Client: Which surface of the target does this binder cover?

Consultant: A mostly helical face of the cellobiose-specific IIa component of the PTS system from Enterobacterales. Methionines and leucines run along it, bordered by charged side chains.

Client: Here is the target: MDVFIHISWRAQMFNETSYEELVMGLIVNAGQCKSCAFKALQEARKGNYPASSEQMEASKQAAKAAHAIQTRLIEYDEGEGKIPVHLIMVHAQDHLMTAMLAQELIQEMIALNFPDIR

And the starting design, a 77-residue, three-helix minibinder: SEQERKDDALMAFARLVLELLAKGVALIESRLSPEERRQFTESLRRALEETIGILRFGGMSAEAARRLREVYDEVMG

Structure prediction before any mutation:
Amino acid sequence: MDVFIHISWRAQMFNETSYEELVMGLIVNAGQCKSCAFKALQEARKGNYPASSEQMEASKQAAKAAHAIQTRLIEYDEGEGKIPVHLIMVHAQDHLMTAMLAQELIQEMIALNFPDIR
Amino acid sequence: SEQERKDDALMAFARLVLELLAKGVALIESRLSPEERRQFTESLRRALEETIGILRFGGMSAEAARRLREVYDEVMG
Repeated sequence: MDVFIHISWRAQMFNETSYEELVMGLIVNAGQCKSCAFKALQEARKGNYPASSEQMEASKQAAKAAHAIQTRLIEYDEGEGKIPVHLIMVHAQDHLMTAMLAQELIQEMIALNFPDIR
Repeated sequence: SEQERKDDALMAFARLVLELLAKGVALIESRLSPEERRQFTESLRRALEETIGILRFGGMSAEAARRLREVYDEVMG
């Protein structure tokens, strides 16, 4: 009886609509991560160090949100069996991976070129 | 030169980040059909060029961008 209730609970939490929402959320947050990191670099180049730090923090928060969504997609796959890999999921993973690359490189560029930013 | 030293540090860091990225790429590719893998590789390369464009607009030199492409090819190729 508990196994039946547990399975039903998982089915209610994860459906194809939820999958699509998670994938879109991943794309949006990866884009925000990259956009805020770029803005942080622009602000640092202008000498607006408080604004630069604020944007880098926003970038990091978007990265955390994207990672949380990725964790939810892994849980969804395990709870619903094998999830087919769709082009939209491939695109979302590309966006996340390149957003993390951009953020990490931008953070290092800021540290190297604007050491007084604190 | 000071710029060369900064570029060297940036490329050493970029290599570490790309090596981690390559591990993630390998995991994803293991789940892909040959056609999906081709599309994934092409999409990732386009995203790299978009990222380099952002970094160039943000002050990365043309030489550093060239070196970043070379590191990408070494690690991901």

What do the comparisons rest on?

Consultant: Every structure and binding outcome here is computed, not measured. Each variant carries binder mutations and is compared with the reference, the best design so far.

Client: Binder A9 rests on target L112, and F13 on target E104 and E108. Characterise the outcome of A9->F with F13->H.

Consultant: Predicted binding is impaired. F9 adds target E108 and H13 hydrogen-bonds to E104, but contacts with target D94, M97 and T98 are lost elsewhere. The pair may shift how the binder sits.

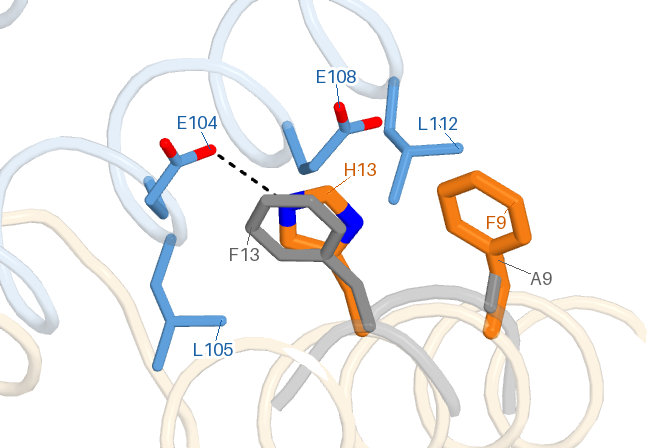
A9->F and F13->H beside target E104, L105, E108 and L112, with old side chains gray, new ones orange and target residues blue. Throughout, dashed lines are the polar contacts of just the one model drawn; the description keeps to bonds found in a majority of the models.

Client: Binder K6 hydrogen-bonds to target N113, while L44 grazes target D94 and T98. How does K6->Y with L44->H rank?

Consultant: Far below the reference, with no reliable complex predicted. Losing the lysine's bond or burying a polar histidine could be responsible.

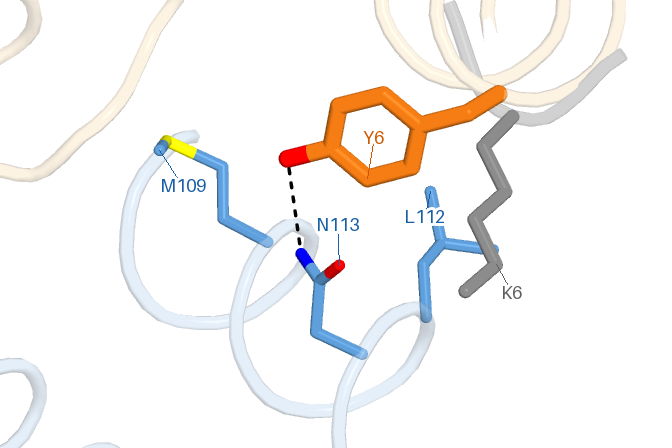
K6->Y beside target M109, L112 and N113.

Client: Binder V25 touches target M97, and F57 target F38. Is V25->L with F57->D bad news?

Consultant: Neither good nor bad, by prediction. L25 only brushes M97, and D57 makes a backbone hydrogen bond to target R45, perhaps offsetting the lost aromatic packing. Neither mutation is kept.

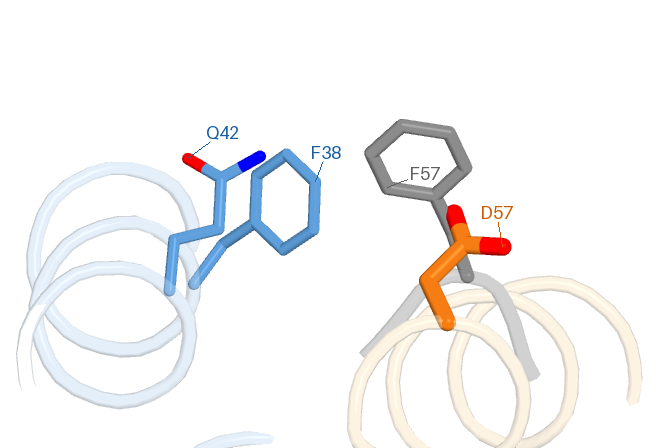
F57->D beside target F38 and Q42.

Client: Binder L10 lies against target E108 and M109. Does L10->I impair binding?

Consultant: Yes, modelled binding is impaired. I10 touches target M109 and L112 but leaves E108, and binder M60 loses M109. Both side chains are equally large and hydrophobic, so shape probably matters here.

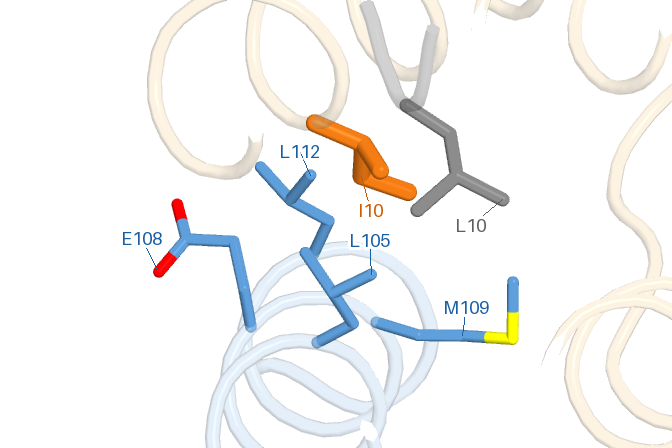
L10->I beside target L105, E108, M109 and L112.

Client: L10->F changes that same leucine, and L68->R replaces one touching target L105. Should I worry about the pair?

Consultant: Yes, binding is predicted to worsen greatly, and no dependable arrangement emerges. The ring may crowd its site, or arginine may bring charge into hydrophobic packing.

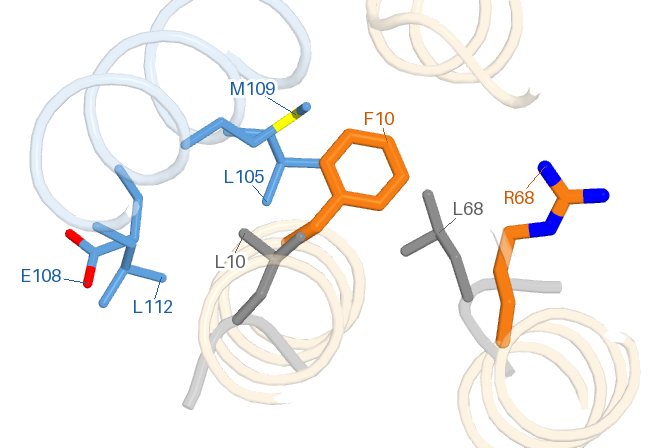
L10->F and L68->R beside target L105, E108, M109 and L112.

Client: Characterise L10->R with F57->M, which replace the binder's contacts with target E108, M109 and F38.

Consultant: Severely impaired binding is predicted, without a credible complex. Since position 57 accepts aspartate in another variant, the likelier cause is arginine replacing a well-fitted leucine.

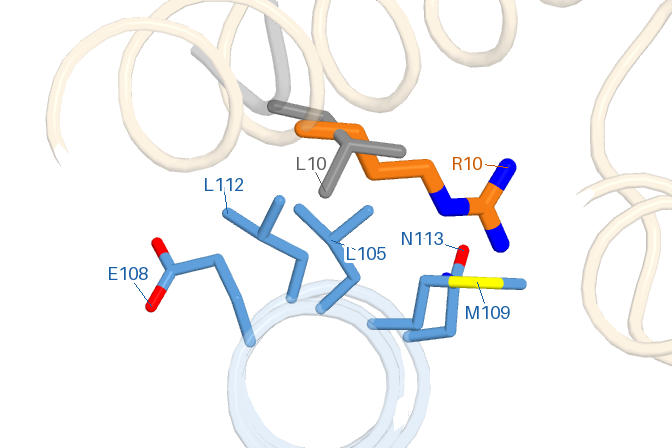
L10->R beside target L105, E108, M109, L112 and N113.

Client: Binder G58 makes a backbone hydrogen bond to target R45. Where does G58->D rank?

Consultant: Far below the reference, with no trustworthy placement computed. Glycine ends the binder's second helix, where it may allow a backbone turn or close approach that a side chain hinders.

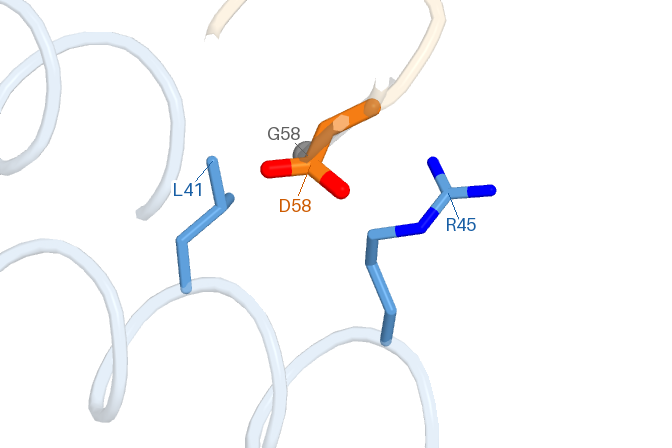
G58->D beside target L41 and R45.

Client: Is it bad news to combine G58->H, at that R45 contact, with L21->R, where leucine touches target M97?

Consultant: Yes, very bad news for predicted binding. Yet R21 reaches target M100 and forms a salt bridge with E104, while H58 keeps the backbone bond and touches target L41, Q42 and R45. Nearby, binder I54 loses target K34 and F57 loses target F38. Replacing glycine may again disturb the helix end, though R21 could contribute.

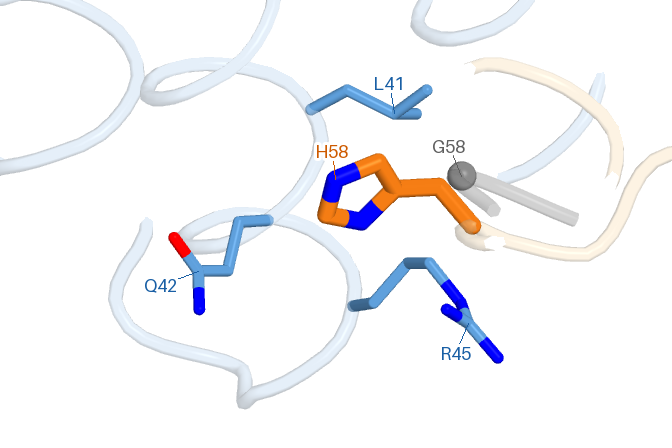
G58->H beside target L41, Q42 and R45.

Client: Binder L55 nestles against target L105, I106 and M109, and L10 against E108 and M109. Does L10->F with L55->A impair binding?

Consultant: Yes, heavily, according to the prediction, which settles on no clear complex. Alanine probably leaves a hollow, and phenylalanine may fit poorly, but their effects cannot be separated.

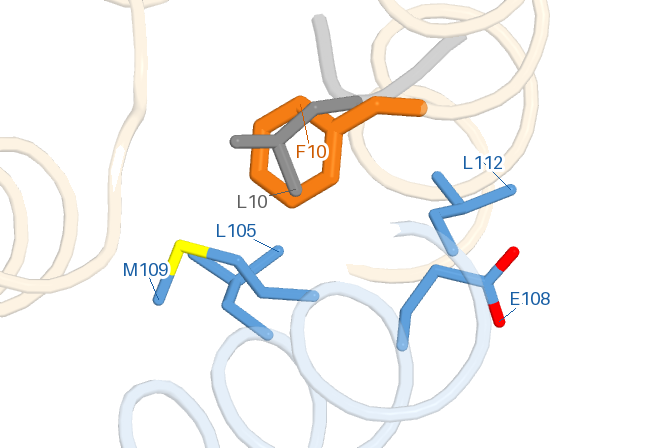
L10->F beside target L105, E108, M109 and L112.

Client: F13->V removes the ring lying on target E104 and E108. Should I worry?

Consultant: No, it is expected to enhance binding, and this variant becomes the reference. V13 keeps both contacts and adds target L105. Binder L44 gains a backbone hydrogen bond to target D94, and T51 a hydrogen bond to target K34. The smaller hydrophobic side chain may let the helices seat better.

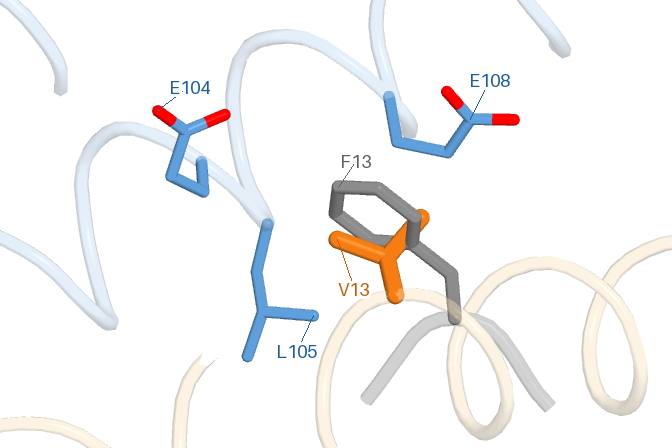
F13->V beside target E104, L105 and E108.

Client: Binder L21 touches target M97, and S43 hydrogen-bonds to target D94. Characterise L21->E with S43->A.

Consultant: Predicted binding is essentially unchanged, so the reference stays. E21 still meets M97, presumably through its carbon stem, while A43 hardly reaches D94. The serine's bond seems dispensable, unless glutamate compensates.

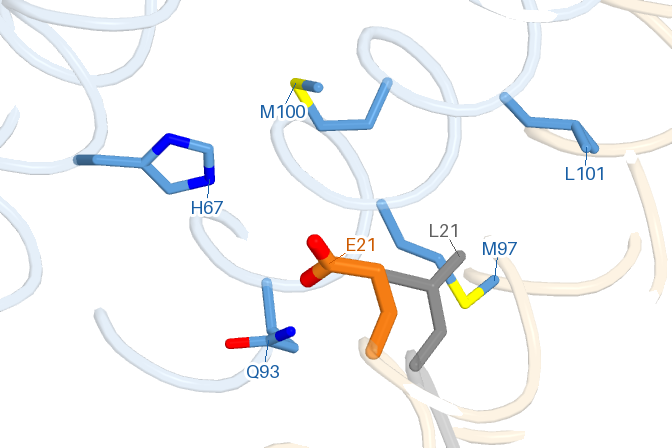
L21->E beside target H67, Q93, M97, M100 and L101.

Client: Binder L48 skims target T98 and L101, and M60 leans on target M109. How does L48->V with M60->Y rank?

Consultant: Far below the reference, with no convincing complex modelled. Valine could weaken the binder's helix, or tyrosine could be too bulky for that loop site.

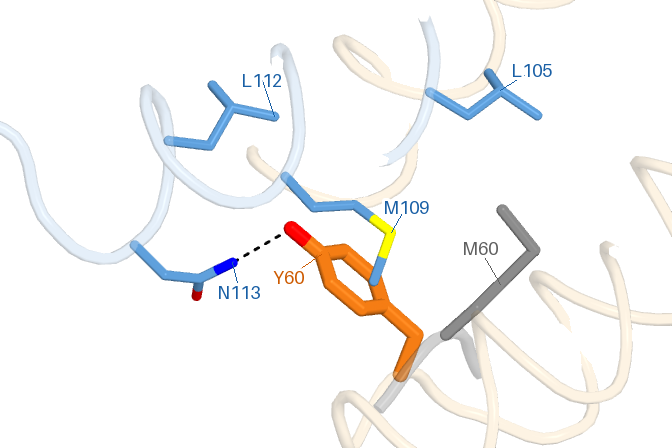
M60->Y beside target L105, M109, L112 and N113.

Client: Binder L16 has no consistent target contact, and L21 sits on target M97. Is L16->R with L21->E bad news?

Consultant: No, the prediction is good news, and both join V13 in the reference. E21 touches target M97 and M100, while R16 just grazes target E104. Binder V17, L68 and M76 gain target M100, L101 and M97, respectively. Since L21->E with S43->A ranks level, arginine may be helping, perhaps through charge attraction, but no variant tests it alone.

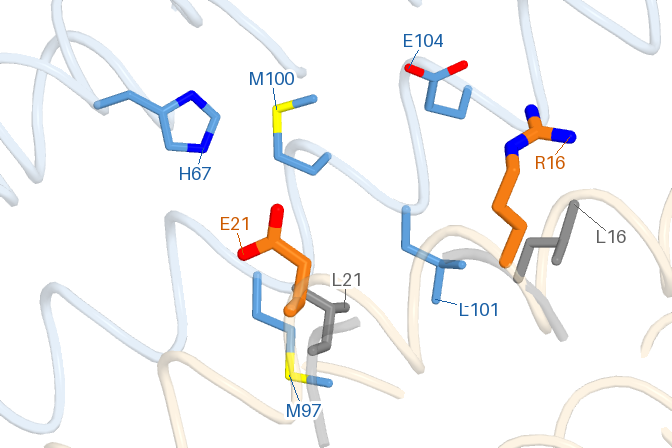
L16->R and L21->E beside target H67, M97, M100, L101 and E104.

Client: Binder I54 and F57 both touch target F38, and F57 now has a backbone hydrogen bond to target R45. Does I54->R with F57->E impair binding?

Consultant: No, it improves predicted binding, and both are carried forward. R54 still lies on F38, and E57 keeps the backbone bond. Binder L55 trades target L105 for F38, and T51 settles against target K34. Long, charged side chains may suit this edge of the interface, though the contacts do not clearly explain the gain.

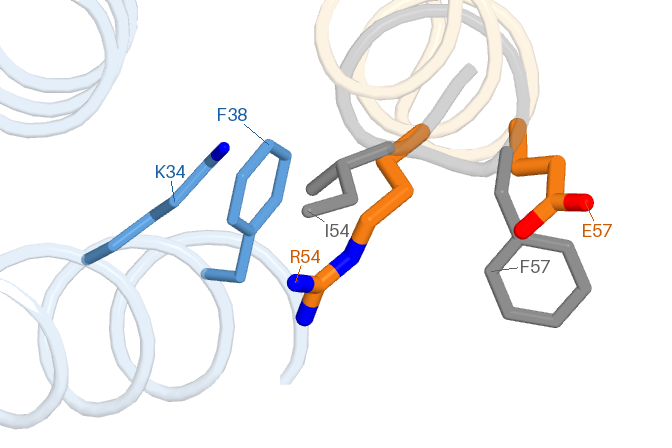
I54->R and F57->E beside target K34 and F38.

Client: M60->L alters the loop contact with target M109. Should I worry that it wrecks binding?

Consultant: No, it seems to leave computed binding alone. L60 also touches M109, suggesting that a similarly sized hydrophobic residue suffices. The reference keeps methionine.

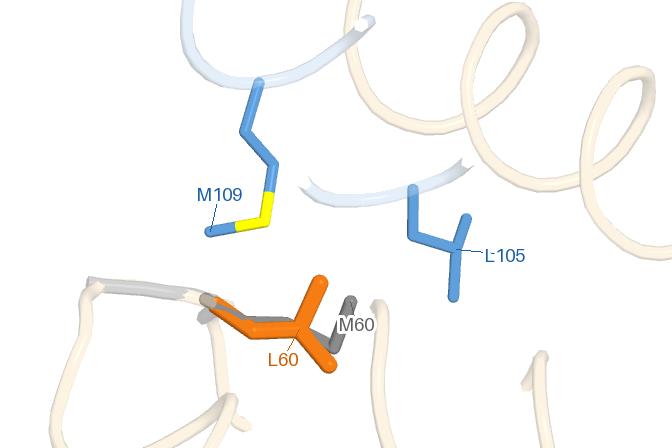
M60->L beside target L105 and M109.

Client: Binder A14 lightly brushes target L101 and L105, and L27 has no stable target partner. Characterise A14->V with L27->R.

Consultant: Predicted binding is about unchanged, and neither is kept. V14 presses against both leucines, and R27 forms salt bridges with target D77 and E78. However, binder L68 loses those same leucines, which may cancel the gains.

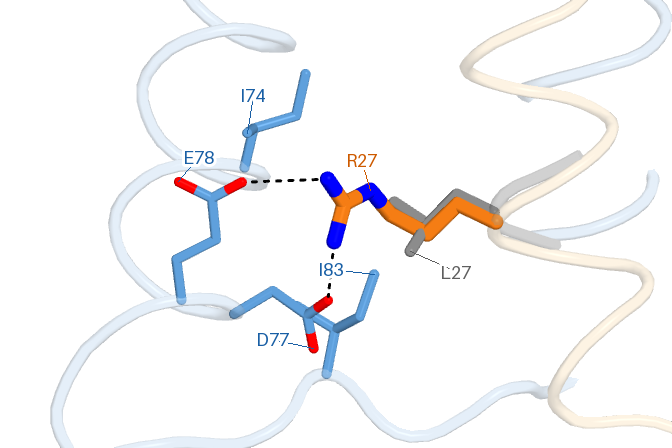
L27->R beside target I74, D77, E78 and I83.

Client: Which design is best overall?

Consultant: The one carrying F13->V, L16->R, L21->E, I54->R and F57->E. Its interface is confidently modelled, and it is predicted to bind far better than the start.

Its sequence is: SEQERKDDALMAVARRVLELEAKGVALIESRLSPEERRQFTESLRRALEETIGRLREGGMSAEAARRLREVYDEVMG

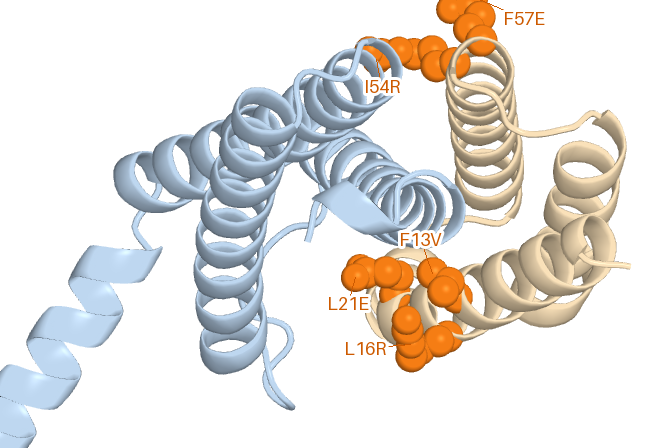
The whole final complex, with the target pale blue, the binder pale orange and side chains that differ from the start as orange spheres.

Client: So what does this target want from a binder?

Consultant: The predictions favor closely fitted hydrophobic side chains along the target's stretch from M97 to L112. Binder L10, V13, V17, L18, L44, L55, M60, L68 and M76 supply them, while I28, L32 and F40 cover target V90. Leucine does best at binder position 10, valine beats phenylalanine at 13, and methionine or leucine serves at 60.

Around that core, the modelled polar links join binder K6 to target N113, R31 to D77, S43 to D94 and T51 to K34, with backbone bonds from binder E57 and G58 to target R45. Charged binder residues are favored in the combinations R16 with E21 and R54 with E57.

The predictions argue most directly against replacing G58 or putting isoleucine at 10. Paired mutations also cast suspicion on bulk or charge at 10, tyrosine at 6 or 60, histidine at 44, valine at 48, alanine at 55 and arginine at 68. An added salt bridge is no guarantee of better predicted binding when packing is lost elsewhere.